Nanobody design against the chaperone NapD

The target is the chaperone NapD from Gammaproteobacteria, or possibly one domain of it: MAAPTHISSLLVHVRPELLAAVKANLRQLEGLELHQESPQGKLVVVLETEHERHILARIEQINALPGVLNAALVYHELLEAEGDAE

The starting nanobody, numbered sequentially like the target, is: QVQLVESGGGLVQAGGSLRLSCAASRRISSFSTMAWFRQAPGKEREFVAKIIVALGLTTYGDSVKGRFTISRDKGKNTVYLQMDSLKPEDTAVYYCAARKHISRGISEEDFDYWGQGTQVTVSS

In silico complex, binder last:
């Protein structure tokens, strides 16, 4: 039985002048989708992880990127196990 | 086995509206992403809209942004495409698609499950 998938959204605030560089570095992270960005440096990032603790590890990785001021978890949900719709 | 069934297609005059539905045989909360694509005769299948099911976050193709709205109702196990201000160039077979994993791609090959499609025809 496969481990349940965790879907999370983060709000990431970056220095606007480094936005392009931060986006390039975010592309290197597995299970990450940059969903939304603003010229003011506000990003909505979606994570897919196999375990809840991996969410924290991803947040640490993102916070360590040059140009990132803050990354915070906004919402977290488990995908349901496979099953037929009734 | 996953089945996706589209409905709500039909003939409509330019400027009109239609609402497409996609019912799934599996709970839609088991997918990361569901999407609508369309294909006009002689053209490649084109991305229309997607929704990250758990989060309700949406993305739209440039040609439909501002006119189409994707939504979901987990209780009815259905994804919708509200199509407003329809144009003759929106004429196509519309397909519902789904995948289990987050992906940066919006191409046909990035989705795992597909419906058989519903025809939308917009007359001038």
């Amino acid at each position: 039985m496969a481990a349940p998938t965790h879907i999370s959204s983060l709000l990431v605030h970056v220095r606007p002048e480094l936005l392009a560089a931060v986006k390039a570095n975010l592309r290197q992270l597995e299970g990450l989708e940059l969903h939304q960005e603003s010229p003011q440096g506000k990003l909505v990032v979606v994570l897919e992880t196999e375990h809840e603790r991996h969410i924290l590890a991803r947040i640490e990785q993102i916070n360590a990127l040059p140009g990132v001021l803050n990354a915070a978890l906004v919402y977290h949900e488990l995908l349901e196990a496979e099953g037929d719709a009734e | 086995q996953v089945q996706l069934v589209e409905s709500g297609g039909g003939l409509v005059q330019a400027g009109g509206s239609l609402r497409l539905s996609c019912a799934a045989s599996r709970r839609i909360s088991s997918f990361s992403t569901m999407a609508w694509f369309r294909q006009a005769p002689g053209k490649e299948r084109e991305f229309v809209a997607k929704i990250i099911v758990a989060l309700g976050l949406t993305t739209y193709g440039d040609s439909v942004k501002g006119r189409f709205t994707i939504s979901r109702d987990k209780g009815k196990n259905t994804v919708y495409l509200q199509m407003d201000s329809l144009k003759p160039e929106d004429t196509a077979v519309y397909y519902c698609a789904a995948r289990k994993h987050i992906s940066r791609g919006i191409s046909e090959e990035d989705f795992d499950y597909w419906g058989q499609g519903t025809q939308v025809t917009v007359s001038s």

All structures and effects here are computed, with each outcome drawn from comparing predicted interfaces rather than from measurement.

With I102W, binding is predicted to weaken sharply. In the starting binder, Ile102 of CDR3 packs against target Val46 and Glu48, and its backbone hydrogen-bonds to Glu48. The tryptophan variant cannot be placed reliably, which suggests that its large ring does not fit here.

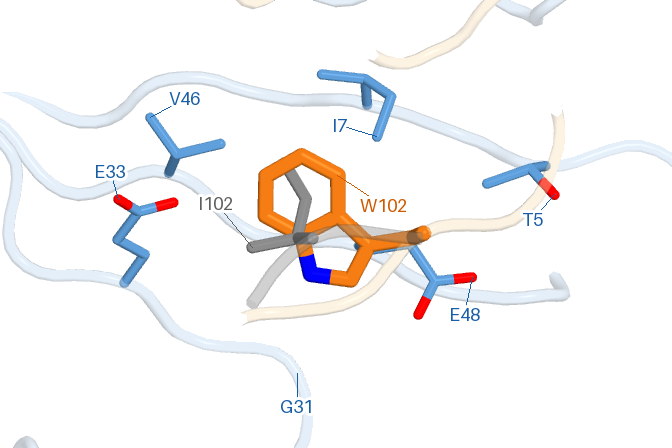
I102W near target Val46 and Glu48, with the old side chain gray, the new one orange and target residues blue. The close-ups each come from a single predicted structure, whose polar contacts are dashed; some don't hold up in repeat predictions, and the text doesn't count them.

With K100D + I102G, the binder is expected to bind less tightly. Lys100 in CDR3 forms a salt bridge with target Glu82, which aspartate would repel, while glycine removes the side chain resting on target Val46. The resulting pose is uncertain, and either mutation could be responsible.

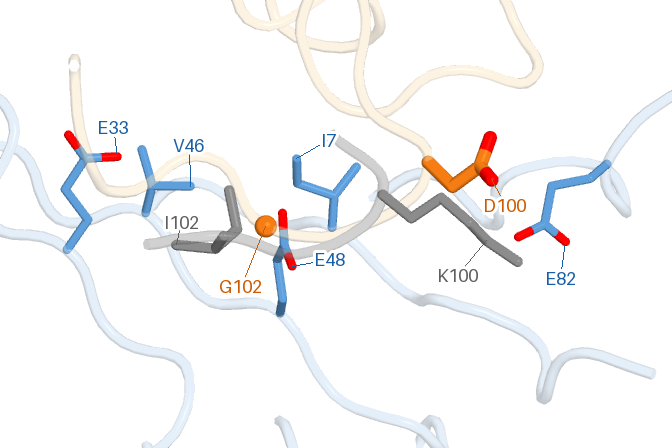
K100D + I102G with target Val46, Glu48 and Glu82.

Applied to the current lead, still the starting design, S30T + S32R is predicted to disfavor binding. Both CDR1 serines only graze the target, Ser30 at Leu79 to Ala81 and Ser32 at Ile7 and Leu79. No dependable complex emerges. A long, charged arginine may suit those hydrophobic neighbors poorly, but it is not tested alone.

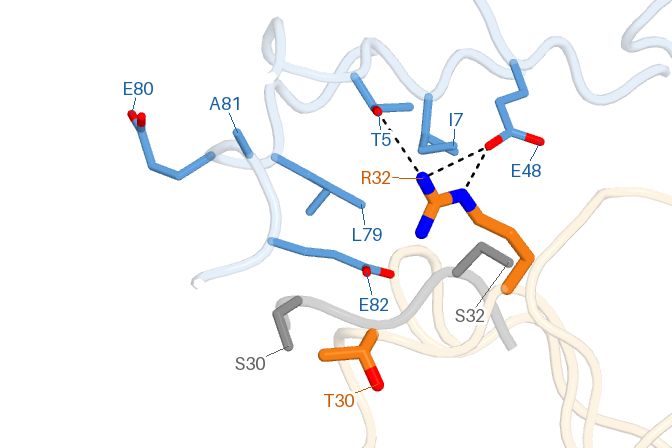
S30T + S32R with target Ile7, Leu79 and Glu80.

Carrying S30R + K50P, the binder is expected to attach less firmly, and its placement becomes unclear. Arginine at the lightly engaged position 30 could complement the target's acidic tail. Proline, however, cannot keep the salt bridge from Lys50 in CDR2 to target Glu33, and may distort the strand.

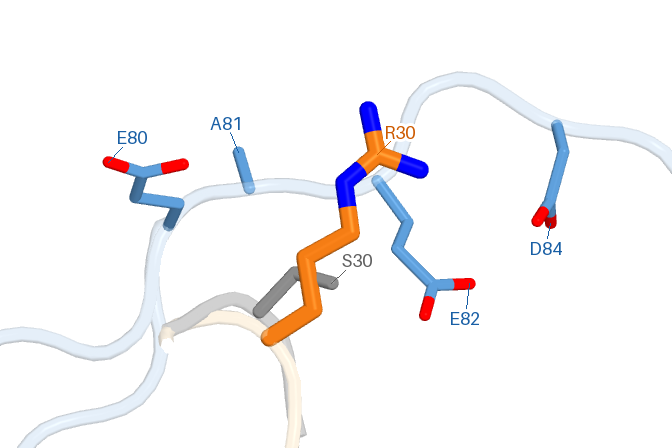
S30R beside target Glu80, Glu82 and Asp84.

With L57Y, predicted binding improves. Leu57 in CDR2 packs only on target His35, whereas tyrosine also reaches Ser9, Val44 and Val46 and hydrogen-bonds to Ser9. Its ring and hydroxyl appear well matched to this partly hydrophobic, partly polar sheet surface. This design becomes the current lead.

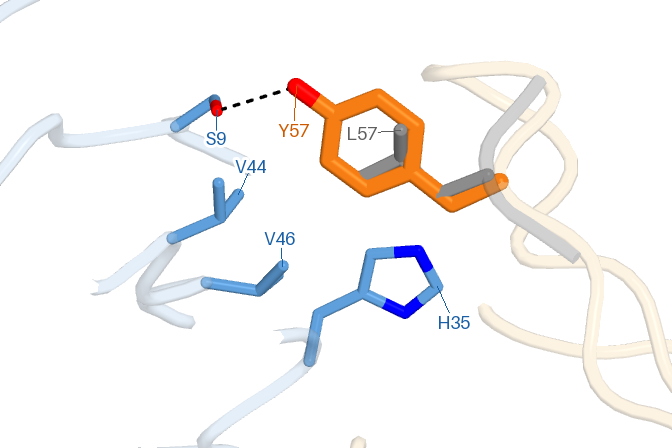
L57Y with target Ser9, His35, Val44 and Val46.

With S29G + I102T, the binder is expected to bind about as tightly. Gly29 in CDR1 loses serine's packing on target Glu80 but keeps the backbone hydrogen bond. Thr102 merely brushes target Glu48, giving up isoleucine's hydrogen bond there and its packing on Ile7 and Val46. New bonds from binder residues 25 to 27 to the target's tail may compensate. Neither mutation is kept.

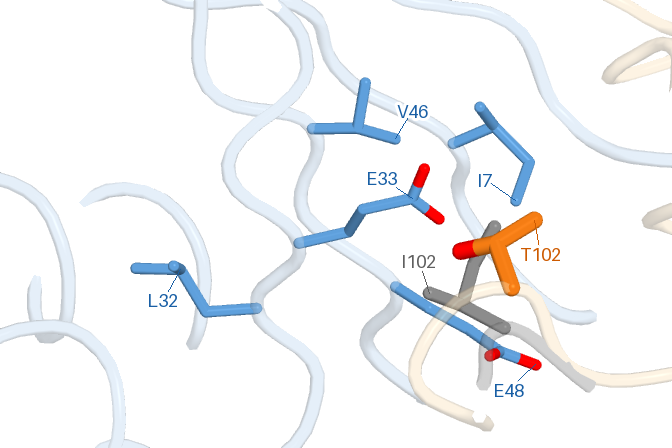
I102T with target Ile7, Val46 and Glu48.

Applied to the current lead, I52T is modelled as disfavoring binding. Ile52 in CDR2 packs on target Val46, while the smaller, more polar threonine only skims Glu33. The lost hydrophobic contact may be the cause, although binder Arg26 also loses its salt bridge to target Glu82.

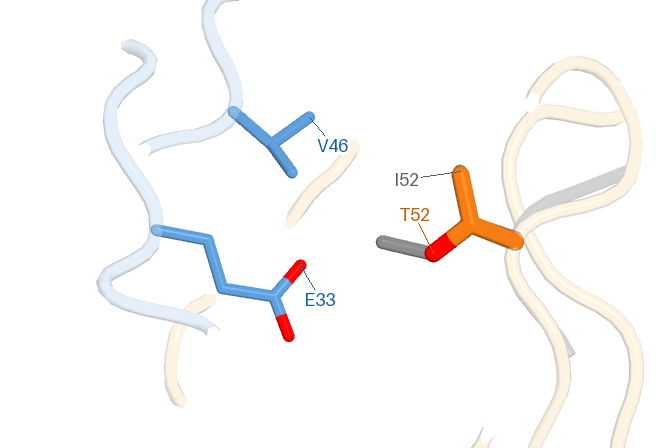
I52T with target Glu33 and Val46.

Carrying S30H, the binder is predicted to attach with much the same firmness. Histidine turns serine's glancing contact into packing on target Glu82, while binder Arg26 stops packing on that residue. The exchange seems even, and Ser30 stays.

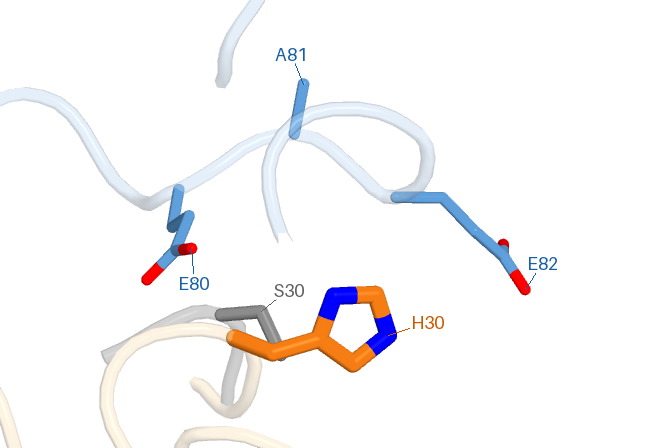
S30H beside target Glu80, Ala81 and Glu82.

With F31E, computed binding holds steady. Phenylalanine and glutamate at this CDR1 position both make only marginal contact with target Leu79, which probably explains why so different a side chain is tolerated. The current lead is unchanged.

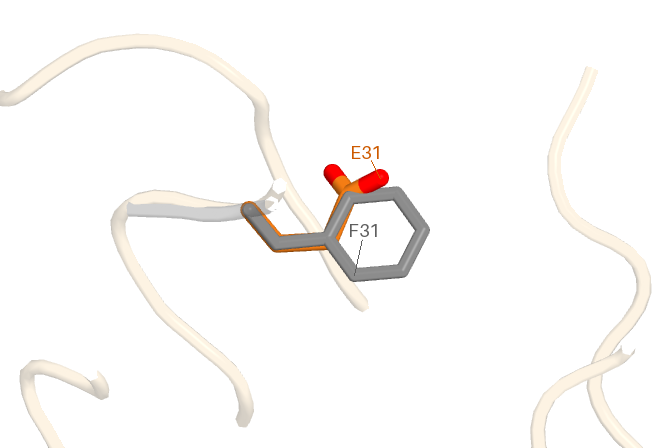
F31E, with no target residue close enough to be drawn.

With Y57E, the binder is expected to bind far less tightly, and no reliable pose is found. Glutamate lacks the ring that covers target His35, Val44 and Val46, and would put a charge beside the valines. Given that leucine is workable and tyrosine better, the site seems to need nonpolar surface.

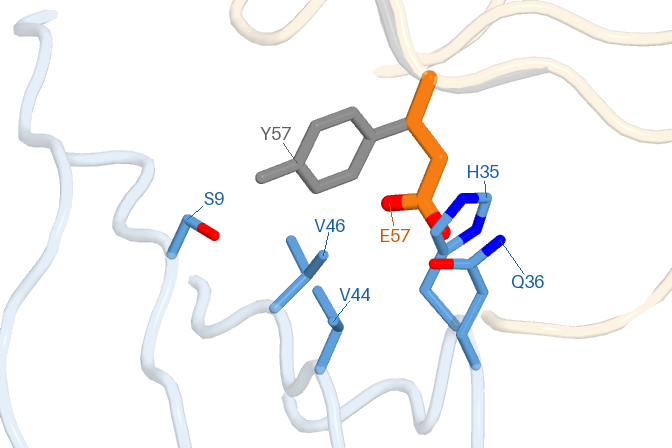
Y57E laid onto the earlier design's pose, with target Ser9, His35, Val44 and Val46.

Applied to the current lead, A54N is predicted to disfavor binding. Ala54 in CDR2 sits against target Ile7 and Glu77. The variant's binding mode is unresolved, but asparagine may be too large or too polar for that spot.

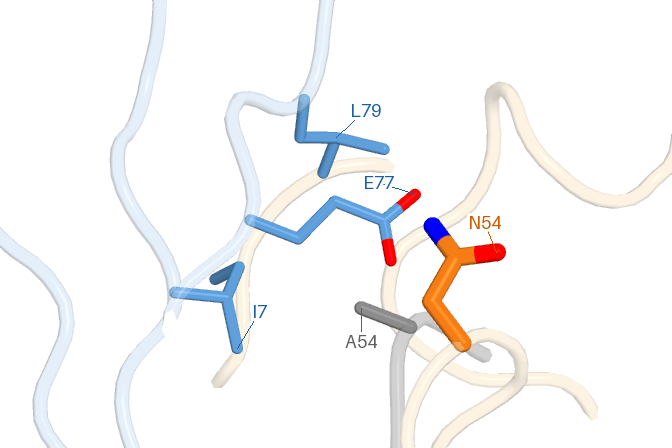
A54N with target Ile7, Glu77 and Leu79.

Carrying R27H, the binder should attach about as firmly, according to the prediction. Arg27 in CDR1 forms a salt bridge with target Glu80, and histidine makes no lasting contact. This peripheral charge pair therefore appears dispensable, though the current lead retains it.

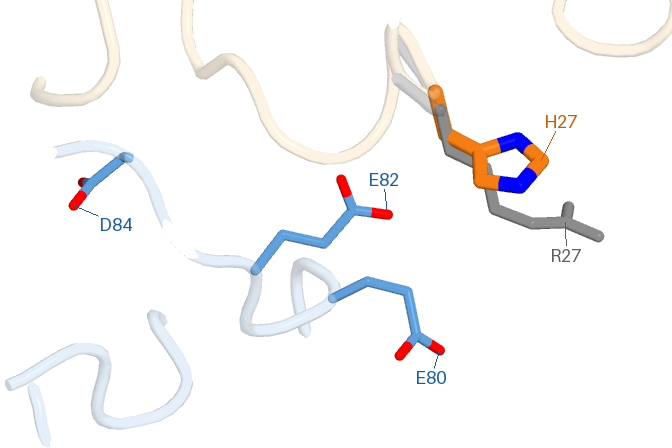
R27H near target Glu80, Glu82 and Asp84.

With K50L, modelled binding weakens greatly. Leucine cannot replace the salt bridge to target Glu33, and the complex no longer settles into a credible arrangement. Together with the earlier proline design, this suggests that Glu33 needs a positive partner.

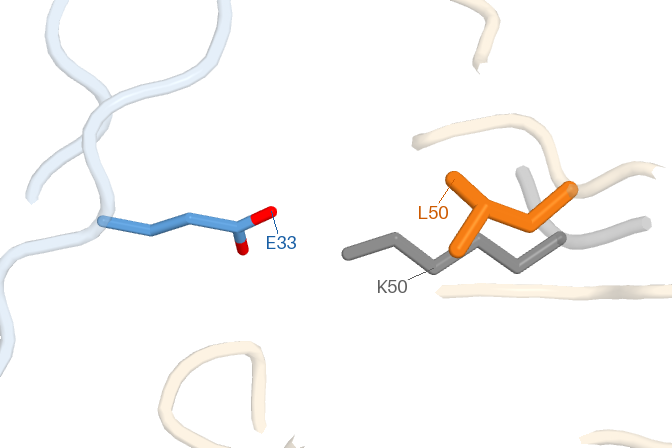
K50L with target Glu33.

With T59Y + K100R, the binder is expected to bind far more tightly. Thr59 in CDR2 hardly reaches target His35, but tyrosine packs on Glu33 and His35 and hydrogen-bonds to the Leu34 backbone. Arg100 preserves the salt bridge to target Glu82 and adds packing there. Binder Arg104 also gains contacts, while Ile52 leaves target Val46 and His101 loses its hydrogen bond to target Glu48. Both mutations plausibly help by covering more surface, and both enter the current lead.

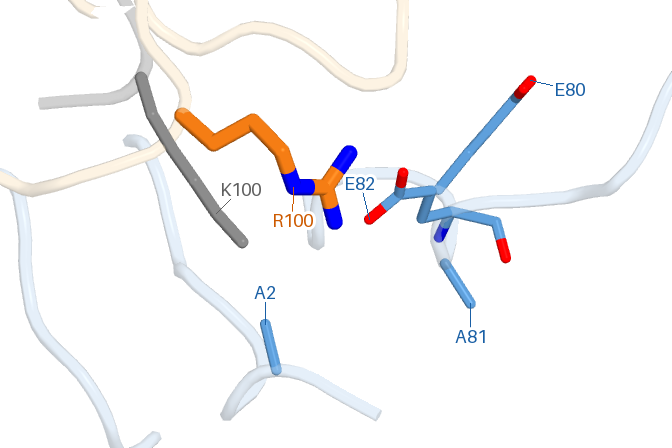
K100R near target Glu80, Ala81 and Glu82.

Applied to the current lead, Y57L + Y59T strongly disfavors predicted binding. Reverting both tyrosines removes their hydrogen bonds and most of their packing on the target's sheet, leaving these positions in contact with His35 alone. Arg100 remains, so it evidently cannot make up for the aromatic pair.

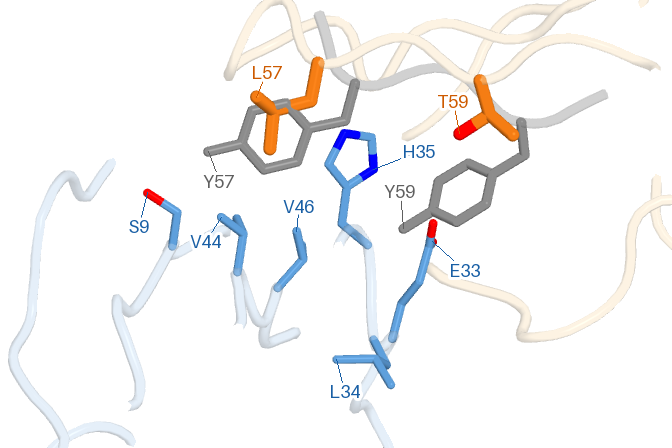
Y57L + Y59T with target Ser9, Glu33, His35, Val44 and Val46.

Carrying R100Y, the binder is expected to attach much less firmly. Tyrosine still packs on target Glu82 but cannot form a salt bridge, and binder Arg27, Ser29 and Ala54 also lose contacts. In line with the earlier aspartate design, positive charge seems to matter more here than bulk.

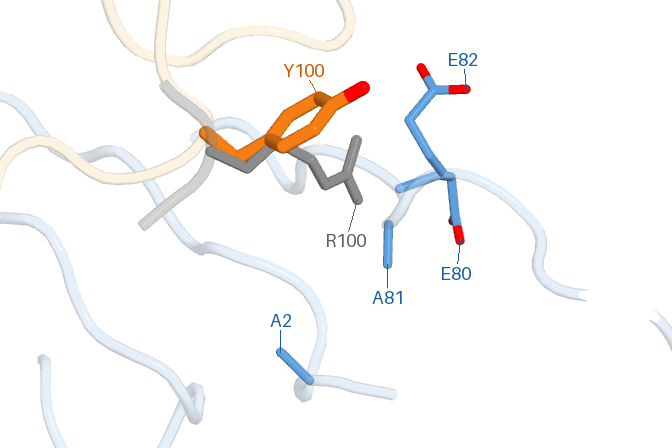
R100Y near target Glu80, Ala81 and Glu82.

With S32A + S103P, binding is predicted to improve. Ala32, like serine, only grazes target Ile7 and Leu79, and Pro103 in CDR3 loses serine's faint contact with target Glu48. Nearby, binder His101 gains packing and a hydrogen bond on Glu48, while Arg104 loses contacts. Direct contacts from the new residues do not explain the gain, though proline may steady the loop. Both mutations join the current lead.

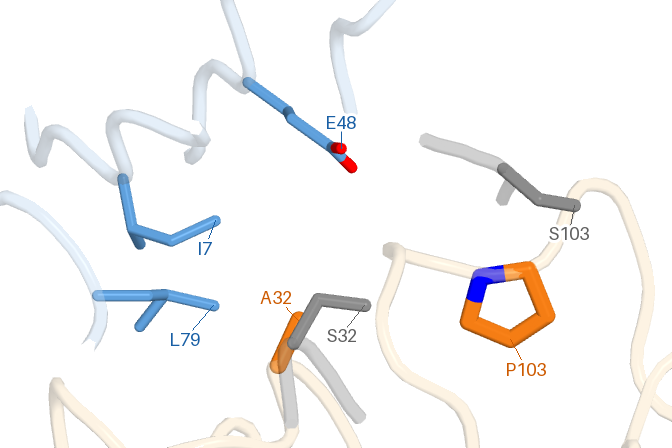
S32A + S103P with target Ile7, Glu48 and Leu79.

With S29A, the binder is expected to bind just about as tightly. Alanine packs on target Glu80 as serine does and adds a backbone-to-backbone hydrogen bond, to no clear benefit. As with glycine earlier, the hydroxyl seems unnecessary. Ser29 is retained.

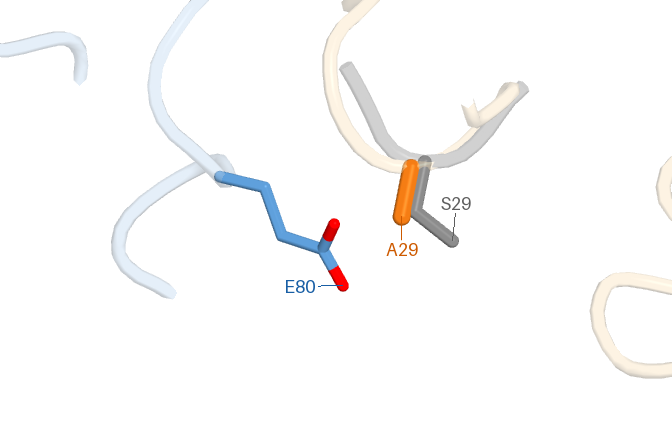
S29A with target Glu80.

Applied to the current lead, R26K + L55I is predicted to disfavor binding. In CDR1, Lys26 keeps arginine's contact with target Gly83, adds packing on Glu82 and forms a salt bridge with Asp84. In CDR2, Ile55 holds target Ile7 and Val46 but loses leucine's contacts with Ser9 and Tyr75, and binder Ile102 leaves Val46. Poorer packing on the sheet may outweigh the gains at the tail, although the two mutations are not separated.

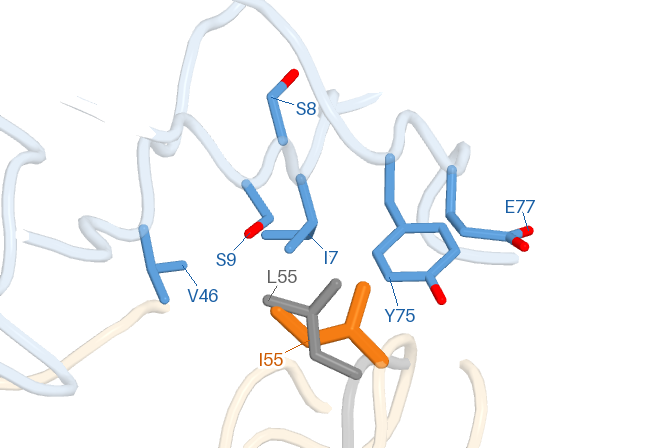
L55I with target Ile7, Ser9, Val46 and Tyr75.

The best design overall carries S32A + L57Y + T59Y + K100R + S103P. It has a confidently modelled interface and is predicted to bind far better than the start.

Its sequence is: QVQLVESGGGLVQAGGSLRLSCAASRRISSFATMAWFRQAPGKEREFVAKIIVALGYTYYGDSVKGRFTISRDKGKNTVYLQMDSLKPEDTAVYYCAARRHIPRGISEEDFDYWGQGTQVTVSS

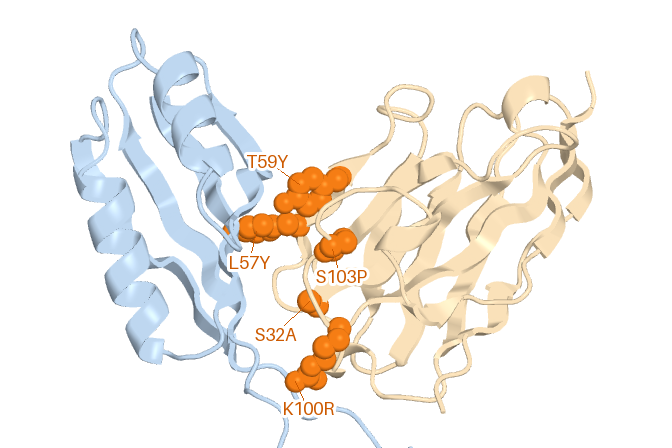
The final complex, with the target pale blue, the binder pale orange and side chains that differ from the start as orange spheres.

The predictions favor a binder that covers NapD's sheet with CDR2. Tyrosines at binder positions 57 and 59 span target Ser9, Glu33, His35, Val44 and Val46. Beside them, the preference appears to be for a hydrophobic residue at 52, a small one at 54 and leucine at 55, facing the target's Ile7, Val46 and Tyr75 patch. Positive charge is favored at binder position 50, opposite target Glu33, and at 100, where arginine finally packs on Glu82 and hydrogen-bonds to the Glu80 backbone. Binder His101 and Ile102 hold target Glu48, with Ala32 and Pro103 favored as a pair.

Binder positions 27, 29, 30 and 31, along the target's acidic tail, tolerate the tested alternatives of histidine, alanine, histidine and glutamate respectively, without predicted gain. The changes that the predictions argue against are removing the charge at 50 or 100, placing an acid at 57, introducing polar residues at 52 or 54, and crowding 102 with a large ring.